Researcher: This site on a bacterial PAC domain-containing protein mixes exposed hydrocarbon with charged groups and polar backbone. A binder has to cover the greasy parts without stranding polar atoms away from water.

The target sequence is: MDILSSVMSMKLDLYGQMDTQDPDTGAIKKEWNYIDTIYCSAKGLISNTISARSSDRQLLDNRYKNEQFIQIRTIEKLNMRHKIKNLRNKENKYIWTELDYPTETPTVFEIVGVTPITDPFGTIIGYNSTAKRSENQEIGI

The starting minibinder, of 80 residues, is: SEEEEEAFLREIVRAIVELALAKGLGSLEEAKEYARGWYYLLRQFADDPDELFVGVEDVEDFLDLTREVFEEVMAERAAQ

Modeller: Every structure and change in binding here is computed, not measured. Each step mutates the parent sequence, the best binder so far, and only an improvement is carried forward.

Researcher: The first step is I16M+L25M+L41Y+D47N. Binder I16 touches target I3, L25 target F121, and L41 target D119 and P120, while loop residue D47 hydrogen-bonds to target S9, M10 and S41. Would this be expected to raise or lower binding?

Modeller: Lower it, most likely by a lot. No reliable pose emerges, so contacts cannot show which mutation is responsible.

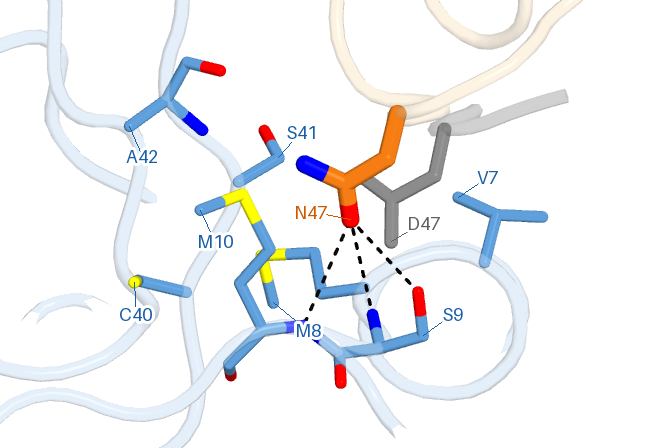
D47N is shown near target S9, M10 and S41, with the old side chain gray, the new one orange and target residues blue. These views use one predicted model apiece and draw its polar contacts as dashes; the discussion ignores those that don't recur across predictions.

Researcher: D47F+E51K replaces that hydrogen-bonding aspartate and a loop glutamate paired with target K90. Does it strengthen or weaken the complex?

Modeller: Weakens it, in the prediction. F47 rests on target M10 without the old hydrogen bonds, and K51 has no steady partner. Losing both sets of polar interactions probably contributes.

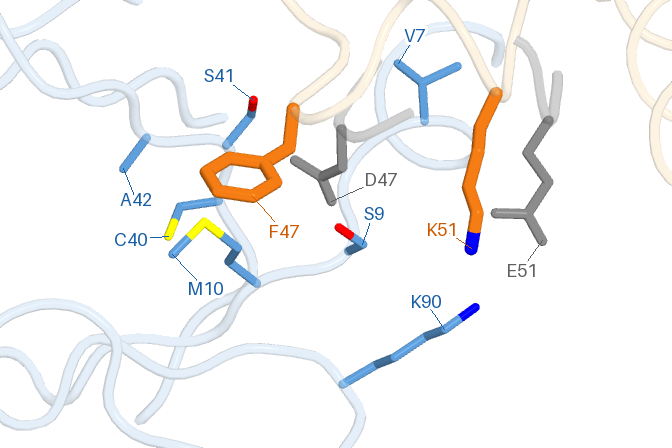
D47F+E51K is shown with target S9, M10, S41 and K90.

Researcher: In F45L+A46E, F45 on helix 2 lies against target L4, R73 and I117, and A46 against target V7. Is this variant going to bind worse?

Modeller: No, about equally, as modelled. L45 keeps target R73 and its backbone bond to target S41, and E46 still meets target V7. New contacts elsewhere with the target's N-terminal stretch may offset the lost ring.

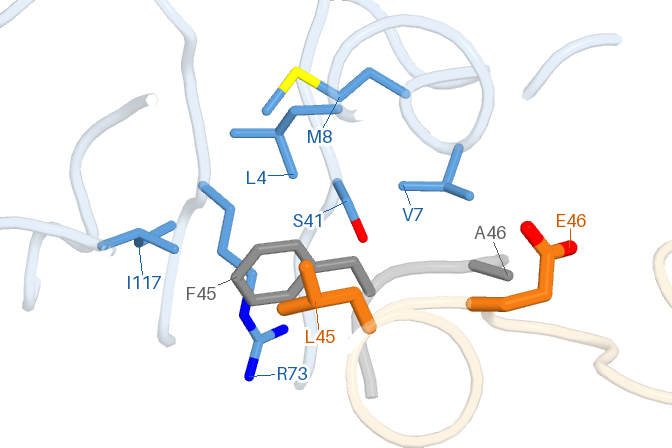
F45L+A46E is shown with target L4, V7, R73 and I117.

Researcher: I16V+A22E+D47T changes the helix 1 contact with target I3, an alanine with no steady partner, and the aspartate bonded to target S9, M10 and S41. Does it bind less or more avidly?

Modeller: More avidly, by prediction, and it becomes the parent sequence. T47 hydrogen-bonds to target S9 and S41, packs against target M10, and makes a backbone-to-backbone bond with target V7. V16 only grazes target I3, and E22 has no steady contact. Threonine's compact pairing of hydroxyl and methyl plausibly suits this spot, though its effect is not isolated.

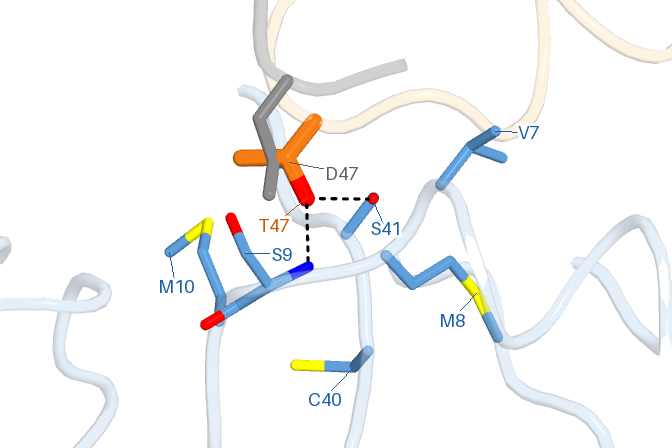
D47T is shown with target V7, S9, M10 and S41.

Researcher: For A15D+Y34G+F45L, A15 touches target I3, Y34 target P120, and F45 now target L4, M8, R73, I117 and G126. Should binding rise or fall?

Modeller: It is expected to fall. D15 still meets target I3, G34 hardly reaches the target, and L45 loses target M8 and G126. Removing two rings probably thins the packing, and glycine may loosen helix 2.

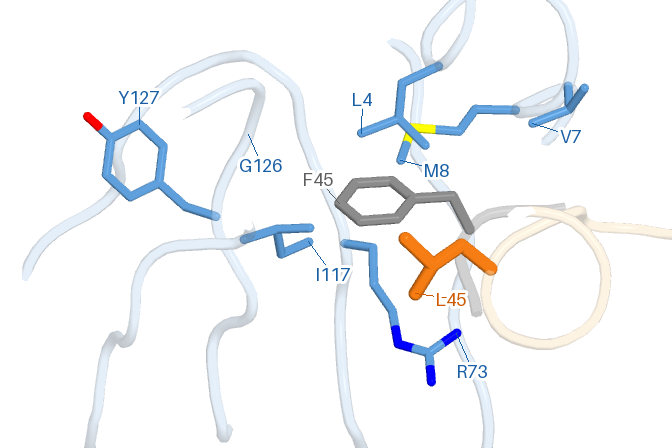
F45L is shown with target L4, M8, R73 and I117.

Researcher: I12F+F45R+L52Q alters that same phenylalanine, along with I12, which skims the target's N-terminal stretch, and L52, which sits on target V7. Is the complex stronger or weaker?

Modeller: Neither, as computed, but the pose differs. F12 meets target I3, L4 and V7, R45 hydrogen-bonds to target S6, and Q52 has no steady contact. The tie therefore says little about arginine in the original pocket.

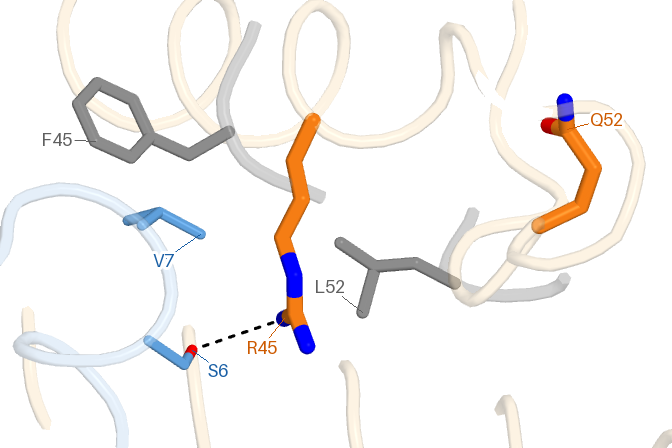
F45R+L52Q is shown near target S6 and V7, with the old binder laid onto the new pose.

Researcher: In E11D+L41F+F45M, E11 brushes target M1, L41 meets target D119 and I125, and F45 fills the pocket by target R73. Will it bind worse?

Modeller: Yes, far worse, by prediction. D11 remains peripheral, F41 keeps only target I125, and M45 loses target M8 and G126. A ring may fit poorly at 41, while flexible methionine may fill the pocket less well.

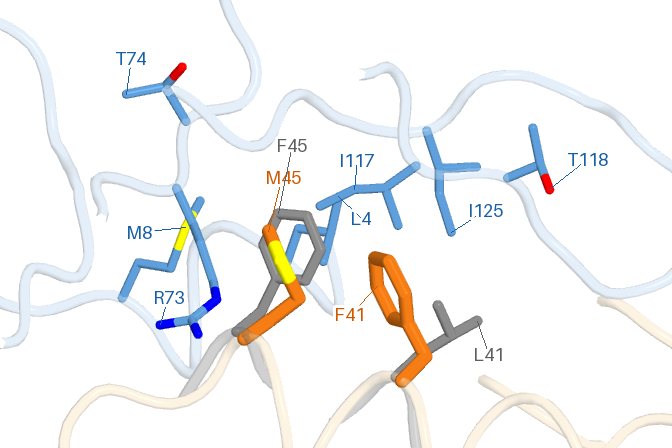
L41F+F45M is shown with target L4, R73, I117 and I125.

Researcher: F8Y+K23I+F45E changes F8, on target S6, the pocket phenylalanine, and K23, which forms a salt bridge with target D119 and touches target F121. Is binding less or more avid?

Modeller: Much less avid, as modelled. Y8 hydrogen-bonds to the backbone of target S6 and E45 pairs with target R73, but I23 loses both lysine contacts. The new salt bridge probably cannot repay that loss and the burial of a carboxylate among hydrophobic residues.

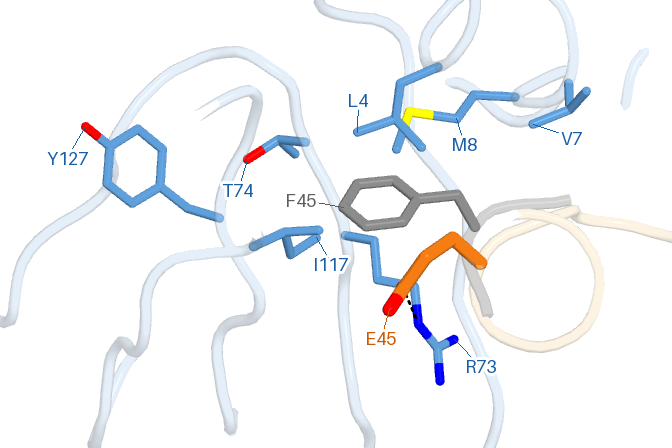
F45E is shown with target L4, R73 and I117.

Researcher: With I12E+L42M+A46G, I12 lightly touches the target's N-terminal helix, and L42 and A46 both pack against target V7. Would this raise or lower binding?

Modeller: Lower it sharply, the prediction says. E12 hydrogen-bonds to target S6, but M42 and G46 only graze target V7. Looser packing around that valine, with a charge nearby, is a likely cause.

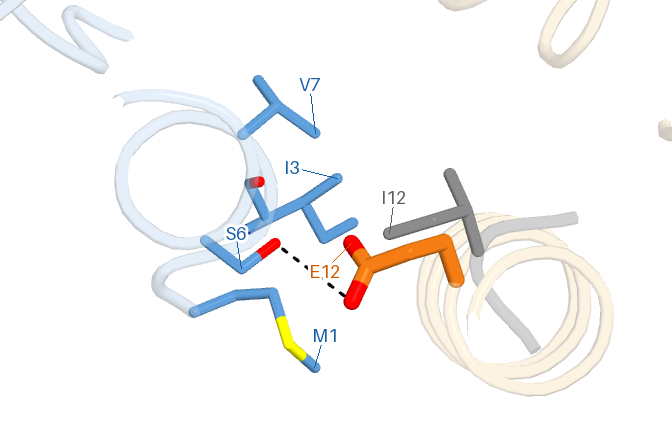
I12E is shown with target M1, I3, S6 and V7.

Researcher: Y34M+L42V+F45W replaces the residues on target P120, on target V7 and in the pocket, respectively. Does it strengthen or weaken the complex?

Modeller: It weakens the modelled complex. M34 shifts to target F121, V42 scarcely reaches target V7, and W45 adds target T74 and Y127. The shorter valine may leave a gap, and tryptophan's wider reach need not mean a better fit.

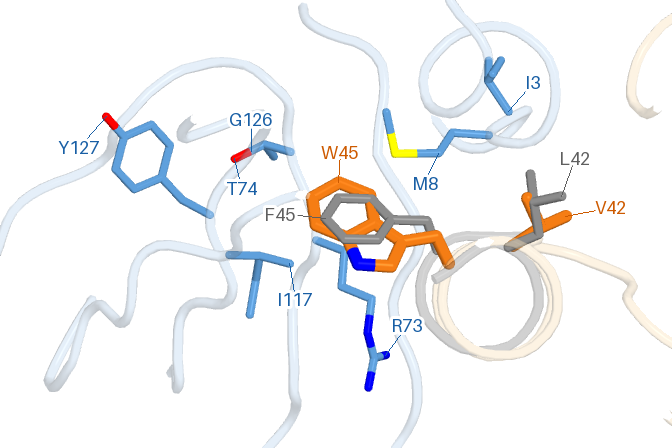
L42V+F45W is shown with target I3, R73, T74 and Y127.

Researcher: I12V+K23E+Q44N+A46S involves the lightly touching I12, the lysine paired with target D119, Q44, whose backbone bonds to target R73, and A46 on target V7. Is it going to bind worse?

Modeller: Yes, worse, as computed. V12, N44 and S46 make much the same contacts as before. E23 keeps target F121 but loses the salt bridge, so placing an acid near target D119 is the likeliest cost.

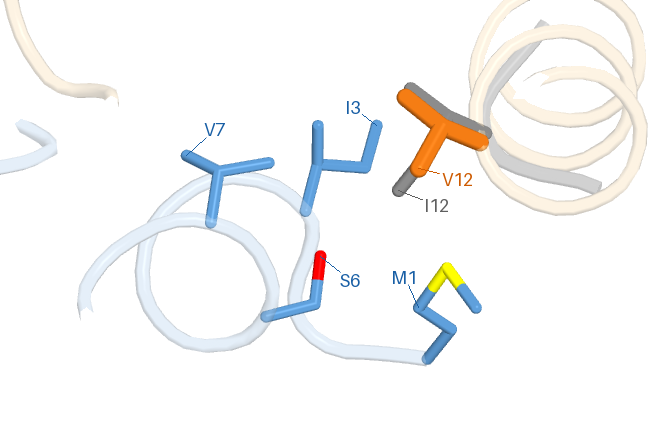
I12V is shown with target I3, S6 and V7.

Researcher: I12L+F45L+T47N changes I12 beside the target helix, the pocket ring, and the threonine bonded to target V7, S9 and S41. Does it bind less or more avidly than the parent sequence?

Modeller: About equally avidly, by prediction, so the parent sequence stays. L12 packs against target M1, I3 and S6, L45 covers less of the pocket, and N47 bonds to target S41 and A42. Closer packing at 12 may balance the losses.

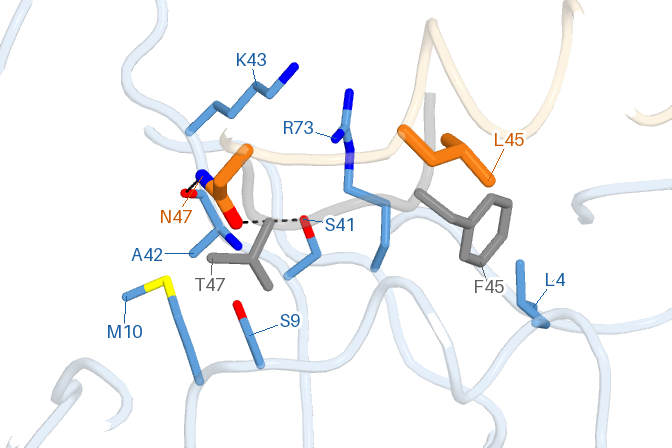
F45L+T47N is shown with target S41, A42 and R73.

Researcher: In E11A+A15F+A46L+E51R, E11 brushes target M1, the alanines touch target I3 and V7, and E51 pairs with target K90. Should binding go up or down?

Modeller: Down steeply, in the prediction, with no trustworthy pose to inspect. Crowding at the alanine sites and a positive charge near target K90 are possible reasons, but remain guesses.

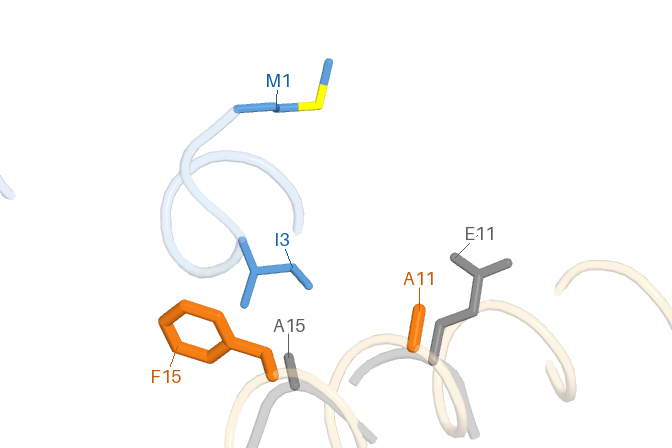
E11A+A15F is shown with target M1 and I3.

Researcher: I12A+F45W shrinks the residue skimming the target helix and enlarges the ring by target R73 and I117. Is the complex strengthened or weakened?

Modeller: Greatly weakened, as modelled. A12 only brushes target M1, while W45 again adds target T74 and Y127. Both tryptophan variants fare worse, which suggests an oversized ring, although each carries other mutations.

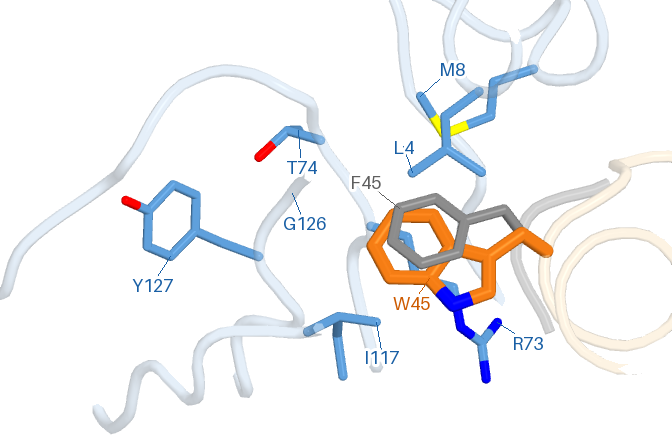
F45W is shown with target R73, T74, I117 and Y127.

Researcher: W38F+L42D falls in helix 2, where W38 spans target I3, L4, P120 and I125, and L42 covers target V7. Will this variant bind worse?

Modeller: Yes, it is predicted to bind far worse, and no dependable pose is found. A smaller ring may fail to bridge the two target segments, and aspartate is a poor partner for valine.

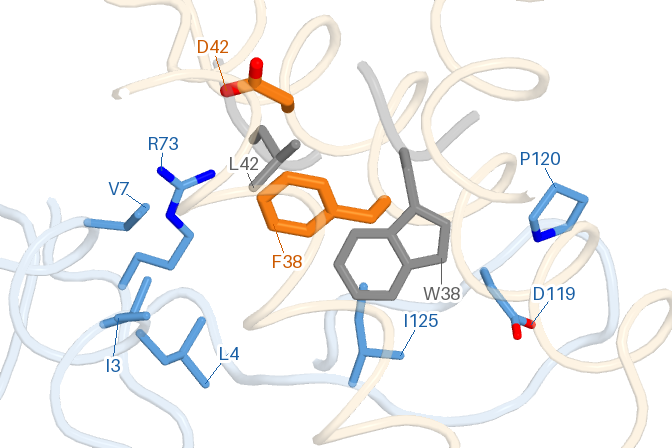
W38F+L42D is shown with target I3, V7, P120 and I125.

Researcher: A15K+Y34M changes the alanine on target I3 and the tyrosine on target P120. Does it bind less or more avidly?

Modeller: More avidly, as computed, making it the parent sequence. K15 keeps target I3, perhaps through its hydrocarbon stem, and M34 moves to target F121, a reasonable partner for methionine. Y34M also appears in an earlier losing combination, and these modest contact changes do not settle which mutation helps.

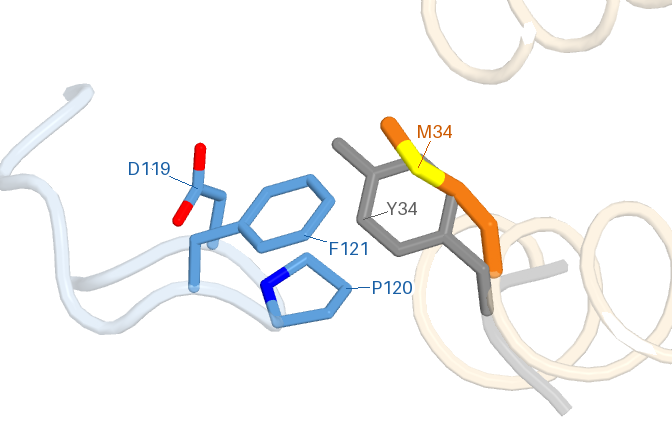
Y34M is shown with target D119, P120 and F121.

Researcher: For Q44V+T47W, Q44 now just grazes target R73 and I117, while T47 bonds to target V7, S9 and S41. Would you expect higher or lower binding?

Modeller: Much lower, by prediction. V44 packs against target R73, and W47 keeps target V7 and M10 but loses the bonds to target S9 and S41. As with phenylalanine here, a ring seems unable to replace a small polar group.

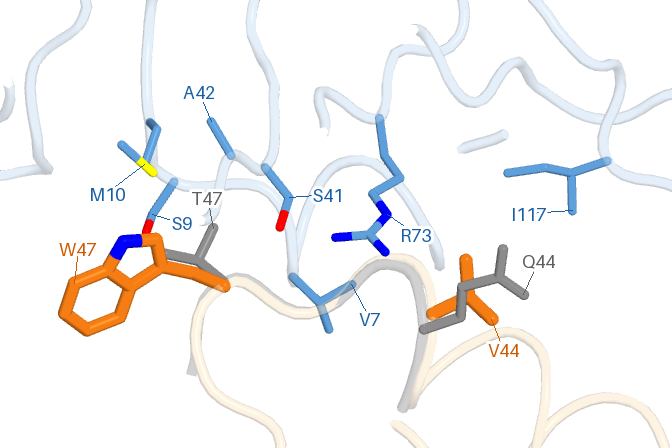
Q44V+T47W is shown with target S9, M10, S41 and R73.

Researcher: In L25A+M34Y+L41I+D48E, L25 and M34 touch target F121, L41 meets target D119 and I125, and loop residue D48 has no steady partner. Does this strengthen or weaken the complex?

Modeller: It strengthens the predicted complex and becomes the parent sequence. A25 loses contact, but the restored Y34 hydrogen-bonds to target D119 and covers target P120 and F121. I41 keeps target I125, E48 forms a salt bridge with target K90, and K23 pairs with target D119 again. Glutamate's extra reach and the polar contacts around target D119 may both help.

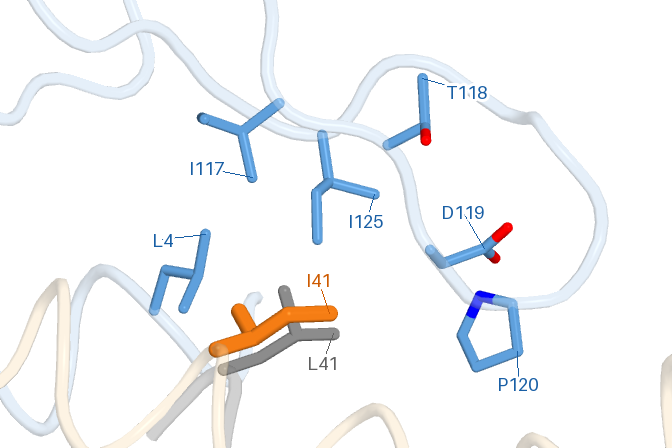
L41I is shown with target D119, P120 and I125.

Researcher: W38E+L42F+F45I replaces the tryptophan bridging target I3 and P120, the leucine on target V7, and the pocket ring. Is it going to bind worse?

Modeller: Yes, far worse, as modelled, and the pose is too uncertain to read. Putting a charge in the hydrophobic centre while reshaping its neighbours plausibly disrupts the whole face.

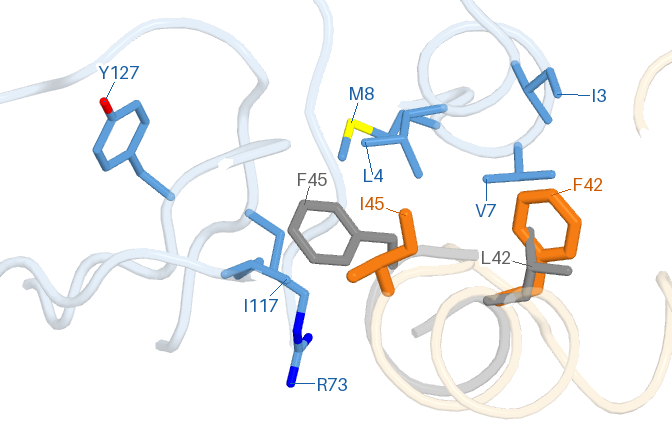
L42F+F45I is shown with target L4, V7, R73 and I117.

Researcher: Which design is best overall?

Modeller: The one carrying A15K+I16V+A22E+L25A+L41I+D47T+D48E, which has a confidently modelled interface and is predicted to bind far better than the start.

Its sequence is: SEEEEEAFLREIVRKVVELALEKGAGSLEEAKEYARGWYYILRQFATEPDELFVGVEDVEDFLDLTREVFEEVMAERAAQ

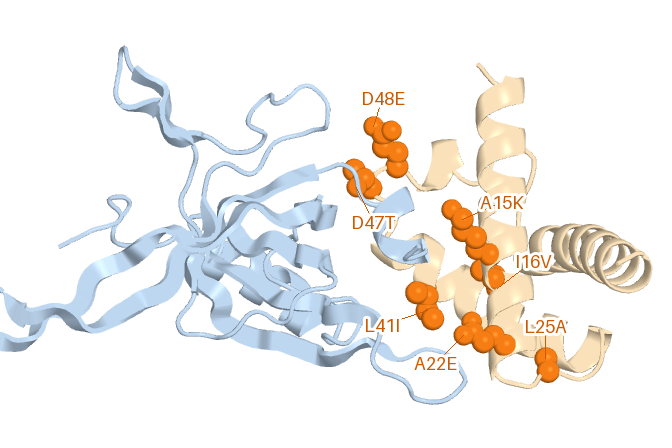
The whole final complex is shown with the target pale blue, the binder pale orange, and side chains that differ from the start as orange spheres.

Researcher: What does this target want from a binder?

Modeller: The predictions favor a closely fitted hydrophobic face on helix 2, though the mutations come in groups and individual roles are inferred. Binder W38 bridges the target's N-terminal helix and the region around target P120, with I41 on target I125. F45 fills the pocket lined by target L4, M8, R73 and I117, where leucine is sometimes tolerated. Binder L42, A46 and L52 enclose target V7.

Around that centre, they favor matched polar groups: lysine at 23 and tyrosine at 34 for target D119, a small hydrogen-bonding threonine at 47 for target S9 and S41, and glutamate at 48 for target K90. Methionine can also serve at 34, against target F121.

They disfavor combinations that put acids at binder positions 23, 38, 42 or 45, rings at 41 or 47, or tryptophan at 45, and those that loosen the packing of position 42 against target V7.